# Fitting a nanobody to an acidic face of a KfrA domain protein

The target, a bacterial KfrA N-terminal DNA-binding domain-containing protein, presents a surface where aspartates and glutamates lie among nonpolar side chains and exposed backbone. Carboxylates and peptide groups are comfortable in water, so a nanobody that covers them has to make up for the hydrogen bonds it displaces. All structures and binding effects described here come from computation, and none has been measured.

Target sequence: MLKTDYQNALLDPADAFATPDGVLACRDLSRAQKIEILRRWEHDANEEAVAVEEGMPGGTPAIVRQVSLALETLERDGEAAPASPTKHGG

Starting nanobody: EVQLVESGGGLVQPGGSLRLSCAASGFPFRNYGISWVRQAPGKGLEWIGRIASNGGTEYNPSLESLVTISRDNSKNTLYLQMNSLRAEDTATYYCARRRRGGPLSILALAYWGQGTTVTVSS

Predicted starting complex, target first:
């Protein structure tokens, strides 16, 4: 991923990716970069939800859930996978 | 200055197909997501979908089976392919861009084209 593309994604994740799952699928991003982008997206989506409560229509709650699930996936991938036995039985 | 210009509208028979184009200029097109929105006569704005700068798409669920959005960054052009058109798809179709960092809401679309009119009639 070009440096400019990553910086644009960090500034406005929704413009860079159609869905939070798209961040997970991006092969050009490290796990840390994906987490940083998704945390920014979570913040943006929560700010929009507050605006909706103040009388503006919008559909932000689904995005918040999708971002949370994507973050959970990255946290699970960062844990040691349940081990299959190695060659020596353990 | 940001400019978006839609084209490709016209009269089409029910069940037909149509591809709309949106020519963009005045901003680095490859770095921005762009939406399609329509407005039927006498009705409010209806979001059709968007394509992100990475090429991923998101659609209004009620229209997802009827539309495909694509982009050609080398031509600074956004496309809307519509199939199986019905009379209720008669509308003015707009492409529109969000203000940088704005919410994912039709109300946050800050830059609009003038629209292209599609009429679906026998």
């Amino acid at each position: 991923m070009l440096k400019t593309d990553y910086q644009n994604a960090l500034l406005d994740p929704a413009d860079a990716f159609a869905t939070p799952d798209g961040v997970l699928a991006c092969r050009d991003l490290s796990r840390a970069q994906k987490i940083e982008i998704l945390r920014r997206w979570e913040h943006d989506a929560n700010e929009e939800a507050v605006a909706v409560e103040e009388g503006m229509p919008g559909g932000t709650p689904a995005i918040v859930r999708q971002v949370s699930l994507a973050l959970e996936t990255l946290e699970r991938d960062g844990e040691a996978a349940p081990a299959s036995p190695t060659k020596h039985g353990g | 200055e940001v400019q978006l210009v839609e084209s490709g509208g016209g009269l089409v028979q029910p069940g037909g197909s149509l591809r709309l184009s949106c020519a963009a200029s005045g901003f680095p097109f490859r770095n921005y997501g762009i939406s399609w929105v329509r407005q039927a006569p006498g009705k409010g704005l209806e979001w059709i979908g968007r394509i992100a700068s990475n090429g991923g798409t998101e659609y209004n669920p009620s229209l997802e089976s009827l539309v495909t959005i694509s982009r050609d960054n080398s031509k600074n052009t956004l496309y809307l392919q519509m199939n199986s058109l019905r009379a209720e798809d008669t509308a003015t179709y707009y492409c529109a861009r969000r203000r940088r960092g704005g919410p994912l809401s039709i109300l946050a679309l800050a830059y609009w084209g003038q629209g292209t009119t599609v009429t679906v009639s026998s």

Residues are numbered sequentially along each chain, without an antibody numbering scheme. Each mutant is made from, and compared with, the template, meaning the best design so far.

In the starting model, CDR1 reaches target D5 and D15, while CDR2 follows the target backbone from A14 to A18. CDR3 pairs its R98 with target D12 and D15 and extends to the helix carrying target E48.

## CDR1, CDR2 and the turn of CDR3

The first mutant, G33E with N54G, is predicted to be very harmful. In the template, binder G33 hydrogen-bonds through its backbone to target D15, and binder N54 rests on target A16 and F17. The mutant cannot be placed reliably. A glutamate beside D15 may be repelled, and glycine at 54 has no side chain to pack.

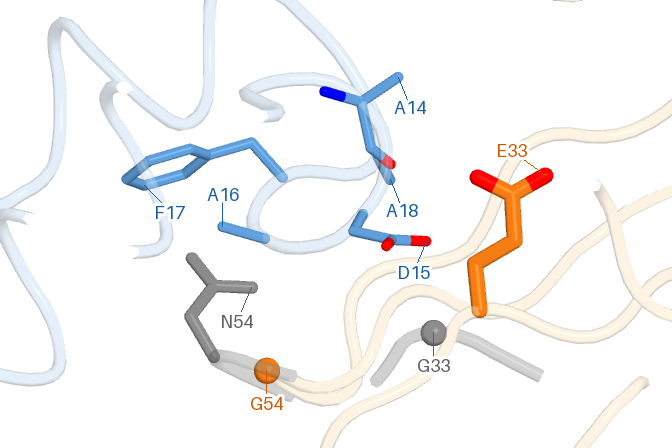
Binder mutations G33E and N54G are shown near target A14 to A18, with old side chains in gray, new ones in orange and target residues in blue. Only one of the repeated predictions is pictured each time, with dashes for its possible hydrogen bonds; the text counts only contacts that most of the models share.

Combining N31Y, T57P, G101R and L104P is predicted to be harmful. No dependable pose emerges, so the cause is uncertain. One suspect is the loss of binder L104, which lies against target A14 and I63 and makes a backbone hydrogen bond to E48. Proline has no amide hydrogen to offer a carboxylate.

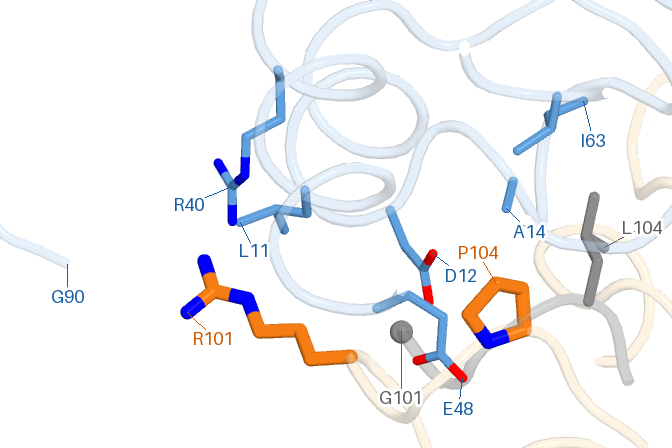
G101R and L104P appear with target D12, A14, E48 and I63.

E58F with G102N is also predicted to be harmful. Binder E58 only grazes target A18, as binder G102 does target D12, and the mutant's placement is uncertain. These faint contacts do not explain the loss.

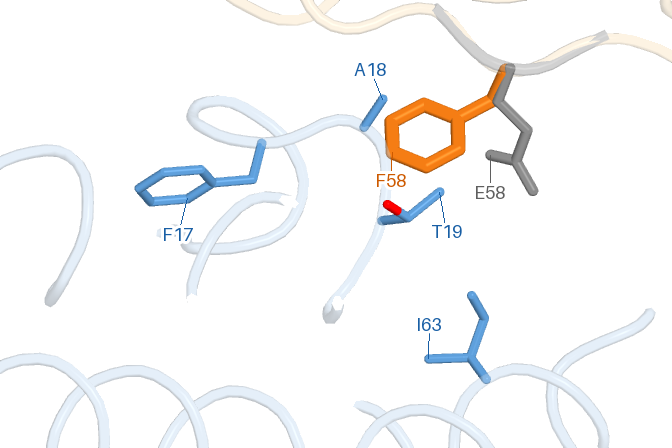
E58F is laid onto the template's pose near target F17, A18 and T19.

The pair G33A and N54T is predicted to be helpful. Binder A33 keeps the backbone bond to target D15 and now packs against that residue. Binder T54 preserves the asparagine's contacts with target A16 and F17 and adds a hydrogen bond to the A16 backbone. Elsewhere, binder W47 meets target M56. Both mutations plausibly tighten the fit without disturbing the backbone bonds, and both enter the template.

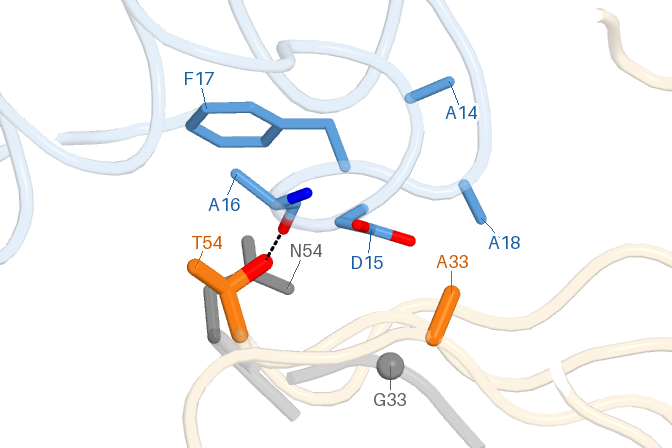
G33A and N54T are drawn beside target D15, A16 and F17.

## The rim of the interface

Y32P together with S105T is predicted to be strongly harmful. Binder Y32 only brushes target D15, and binder S105 is loosely near target A51, G55 and M56. With no trustworthy pose, one can only suggest that proline distorts the backbone next to binder A33.

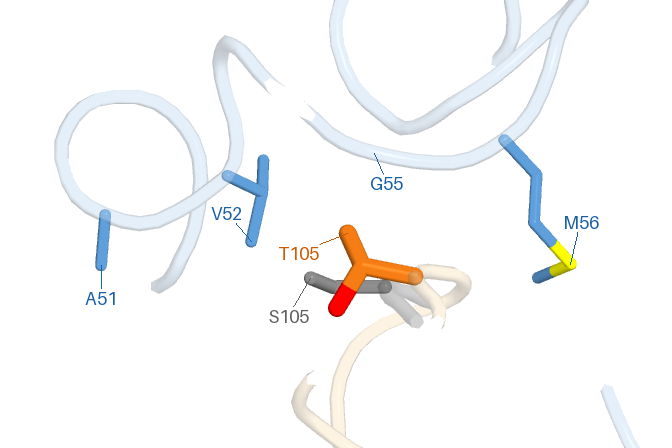
S105T is shown with target A51, V52, G55 and M56.

For E58Y, R100Y, G101H and P103S, the predicted effect is again very harmful. In the template, binder R100 forms a salt bridge with target D15, hydrogen-bonds to N8 and leans on D12. Tyrosine cannot supply that charge, which may matter, but the model settles on no clear pose and the other mutations could share the blame.

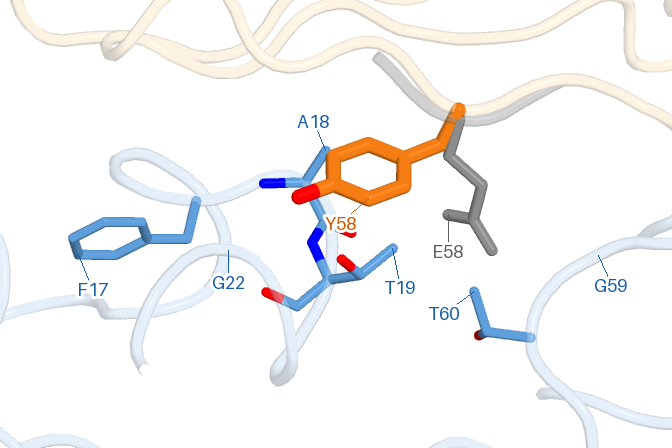
E58Y is superimposed on the template's pose near target A18, T19 and T60.

Y32K with A52F is predicted to be harmless, leaving the design about level with the template. Binder K32 gains a salt bridge to target D15, and binder F52 spreads over target D15 to A18, where alanine covers only F17 and A18. The pose shifts, adding some packing in CDR3 but separating binder R30 from target D5, binder W47 from target M56 and binder R50 from the target A14 backbone. Gains and losses appear to cancel, and neither mutation is kept.

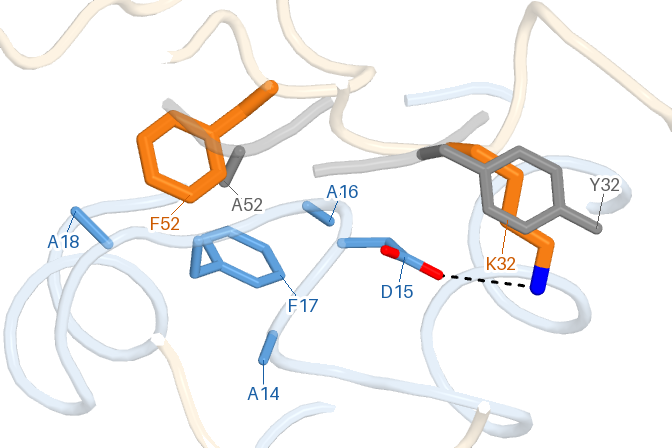
Y32K and A52F are shown along target A14 to A18.

Next comes R30K with G56L, predicted to be very harmful. Binder R30 forms a salt bridge with target D5, whereas K30 finds no lasting partner despite having the same charge. Binder L56 reaches target G22, where glycine only skims A18. The shorter reach of lysine may be costly, although its effect cannot be separated from the leucine's.

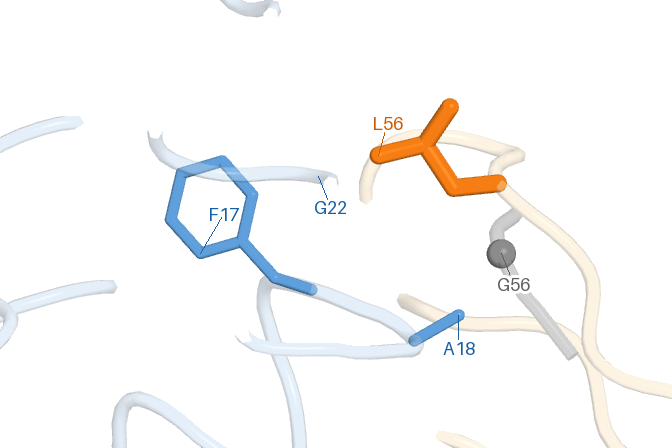
G56L appears near target F17, A18 and G22.

## CDR3 and the acidic helix

G101R with P103F is predicted to be helpful. Binder R101 retains the backbone bond to target D12, packs against it and forms a salt bridge with D44. Where binder P103 touches only target E48, F103 covers E47, E48, A51 and M56. The pose shifts: the backbones of binder L104 and S105 bond to target E48, binder L107 meets target P57, and binder W47 leaves target M56.

The chemistry seems well matched, with a cation for a carboxylate and a ring for the nonpolar side chains and glutamate methylenes. Both mutations join the template. The earlier loss with G101R may therefore reflect its companions or the different template.

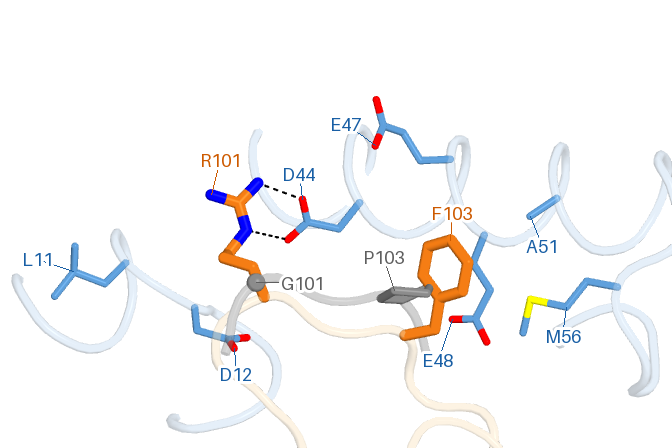
G101R and P103F are drawn with target D12, D44, E47, E48, A51 and M56.

A mutant carrying S53A, R101G, F103P and L107G is predicted to be harmful. The reversions remove the salt bridge to target D44 and shrink the ring's patch to target E48 alone. Binder G107 loses target P57, and binder S105 loses its bond to target E48. Binder A53 keeps its backbone pairing with target D15 but lacks the serine's other hydrogen bonds. A weaker CDR3 grip is a likely contributor.

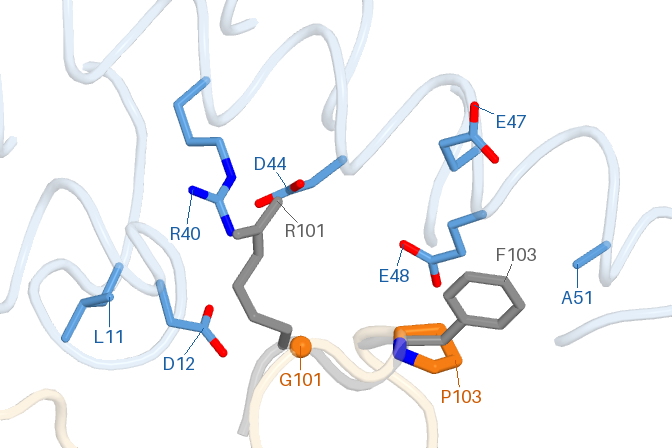
R101G and F103P are shown with target D12, D44, E48 and A51.

## CDR1 and CDR2 along target D15 to A18

Introducing T54D and G56L is predicted to be very harmful. Binder D54 keeps the backbone pairing with target A16 and the packing on A16 and F17, while its other hydrogen bond moves from the A16 backbone to that of A18. Binder L56, like glycine, hardly reaches target A18. Such modest changes do not readily explain so large a loss.

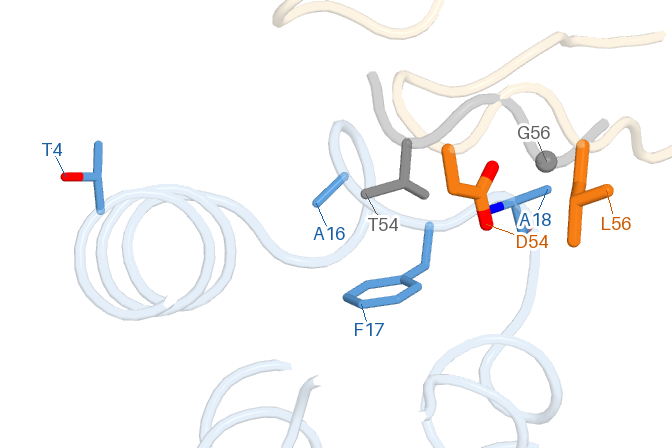
T54D and G56L appear beside target T4, A16, F17 and A18.

The double reversion A33G and F103P is predicted to be severely harmful. Binder G33 still bonds to target D15 but no longer packs on it, and proline gives up target E47, A51 and M56. Binder R50, S53 and E58 also lose contacts, which suggests that the loosening spreads into CDR2.

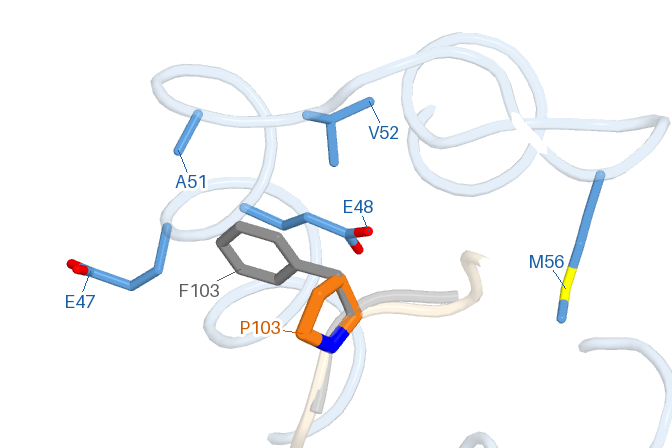
F103P is shown against target E47, E48, A51 and M56.

When A33G is paired with T57E, the predicted effect is harmful. Binder position 57 stays at the edge of target A18 with either side chain. The packing on target D15 disappears again, and binder R50, S53 and E58 again shed contacts. The recurrence hints that the A33 methyl helps seat CDR2, although A33G is never tested alone.

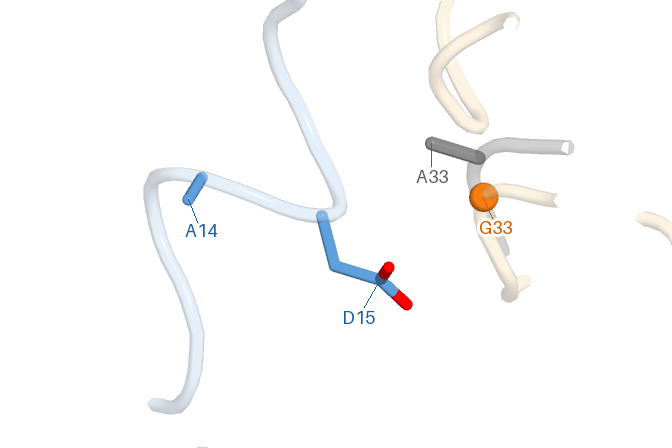
A33G is drawn beside target A14 and D15.

Together, S53A, T54D, G56L and G102A are predicted to be helpful. Binder A53 trades the serine's extra hydrogen bonds for packing on target A16, while keeping its backbone pairing with D15. Binder D54 holds target A16 and F17, bonds to the A18 backbone, and now also packs on M1 and pairs with the backbone of L2. Binder L56 lies against target M1 too, while binder A102 remains marginal to target D12.

All four mutations pass into the template. Since T54D and G56L by themselves are predicted to be very harmful on the same background, one or both alanines make the difference, perhaps by letting CDR2 engage the target's N-terminus.

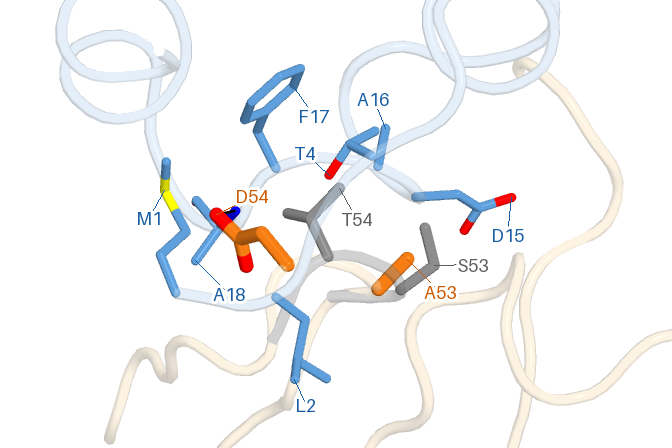
S53A and T54D are shown with target M1, L2 and D15 to A18.

## The target's N-terminus and the CDR3 contacts

The set N31V, D54W, E58Y and L104R is predicted to be highly harmful. Every replaced residue has a role in the template: binder N31 bonds to target N8, D54 links the target's N-terminus with its A16 to A18 stretch, E58 rests on target A18 and T19, and L104 on target A14. The mutant has no credible pose. Bulk at 54 or charge at 104 could be responsible.

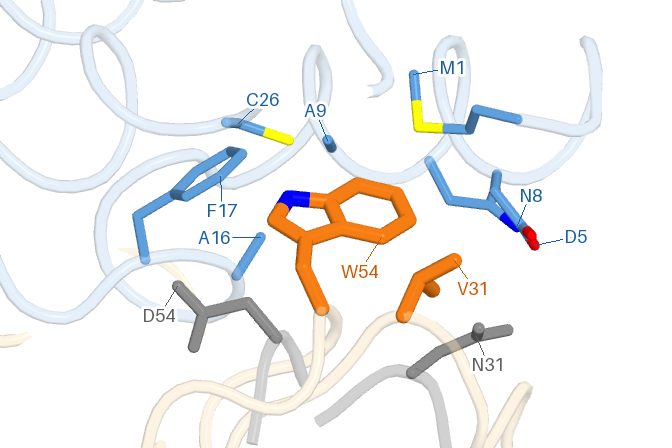
N31V and D54W appear with target M1, N8, A16 and F17.

A53L, R98F, R101Y and F103N make a mutant that is predicted to be very harmful. Its placement is unresolved, but it removes the arginines that pair with target D12, D15 and D44, along with the ring that covers the helix. Charge complementarity and packing probably suffer together.

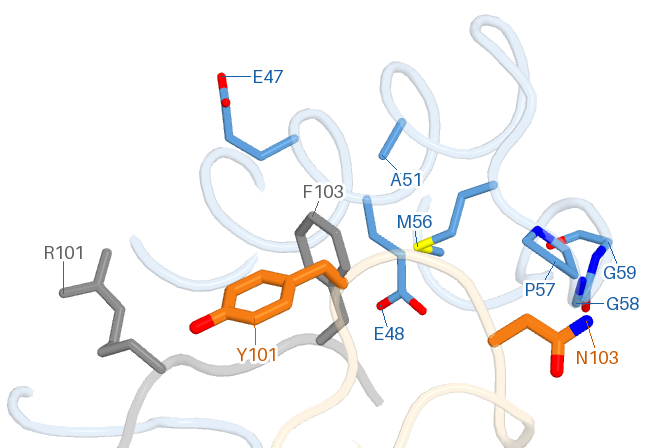
R101Y and F103N are overlaid on the template's pose near target E47, E48, A51 and M56.

With D54Y and R99N, the predicted effect is strongly harmful. Binder Y54 turns toward target T4, D5 and N8, giving up M1, F17 and the bonds to the backbone of L2, A16 and A18. Binder A53 also loses its packing on target A16. Binder position 99 scarcely touches target D12 before or after, so the contacts point to the tyrosine, though the lost positive charge may also count.

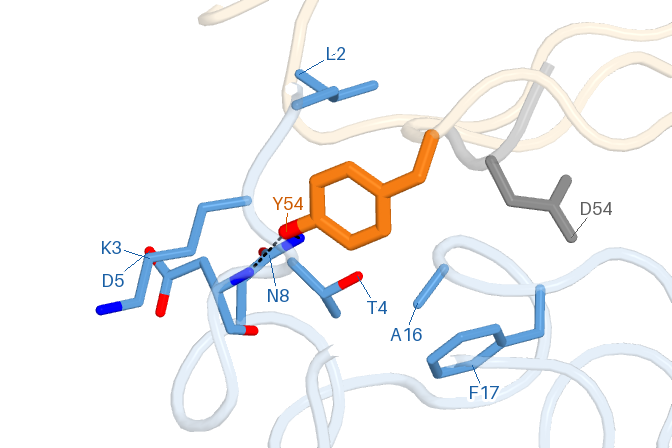
D54Y is shown among target L2, T4, D5, N8, A16 and F17.

Restoring the starting residues through D54N and F103P is predicted to be very harmful. Binder N54 keeps its backbone pairing with target L2 and A16 but loses the bond to A18 and the packing on M1 and A16. Proline again touches only target E48, and binder L104 and S105 lose their backbone bonds to that residue. Both ends of the interface seem to loosen.

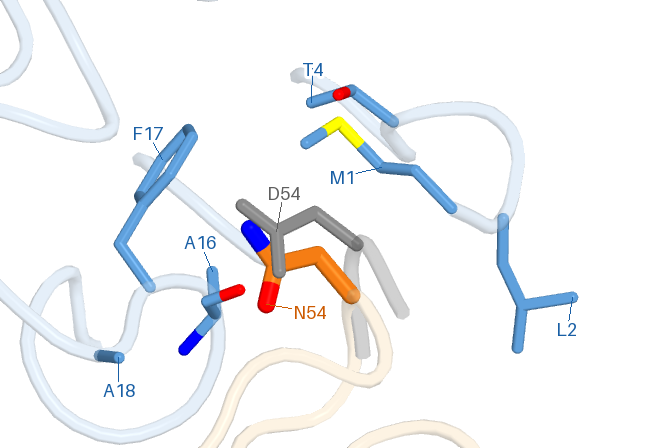
D54N is drawn with target M1, L2, A16, F17 and A18.

Y32L, A33L, R100I and L107T are jointly predicted to be very harmful, and the model gives no firm placement. Leucine may be too large for the space where binder A33 meets target D15. Isoleucine, meanwhile, cannot reproduce the salt bridge from binder R100 to target D15 or its hydrogen bond to N8.

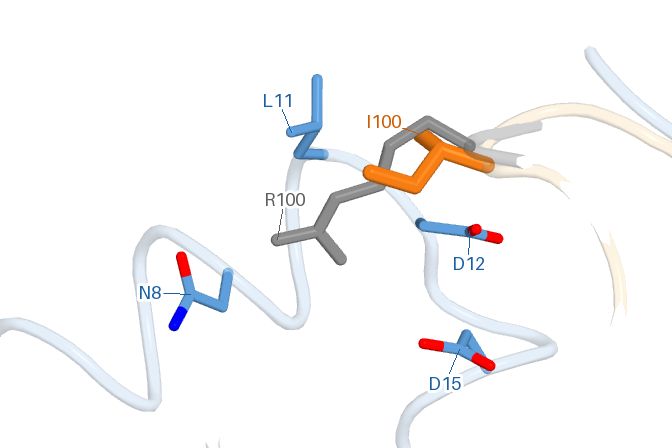
R100I appears beside target N8, L11, D12 and D15.

## The whole interface

The best design carries G33A, S53A, N54D, G56L, G101R, G102A and P103F relative to the start. It is predicted to be far better than the starting nanobody, and its interface is modelled with confidence.

Final nanobody: EVQLVESGGGLVQPGGSLRLSCAASGFPFRNYAISWVRQAPGKGLEWIGRIAADGLTEYNPSLESLVTISRDNSKNTLYLQMNSLRAEDTATYYCARRRRRAFLSILALAYWGQGTTVTVSS

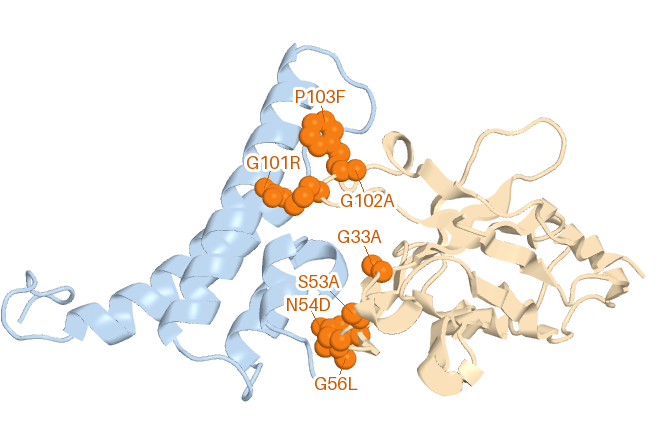
The final complex is shown with the target in pale blue, the binder in pale orange and the side chains that differ from the start as orange spheres.

The predictions favor a CDR3 that answers the target's carboxylates with arginines: binder R98 and R100 at target D12 and D15, and binder R101 at target D44. They also favor a broad nonpolar side chain, here phenylalanine, at binder 103 to cover target E47, E48, A51 and M56. The backbone at binder 104 and 105 is best left free to bond to target E48, with leucines at 104 and 107 for packing.

Along target A14 to A18, the favored binder fits closely and makes hydrogen bonds to backbone. That means alanines at binder 33 and 53, arginine at 50, and a compact polar residue at 54. Threonine serves there, while aspartate with L56 is favored only alongside the alanines at 53 and 102, when it also reaches target M1 and L2.

The predictions disfavor designs that strip the CDR3 arginines, return binder 103 to proline, put proline at 32 or 104, or place large side chains at 33 or 54. Because every mutant changes several residues, these preferences are best supported as combinations, and a mutation that accompanies a loss in one setting can belong to a gain in another.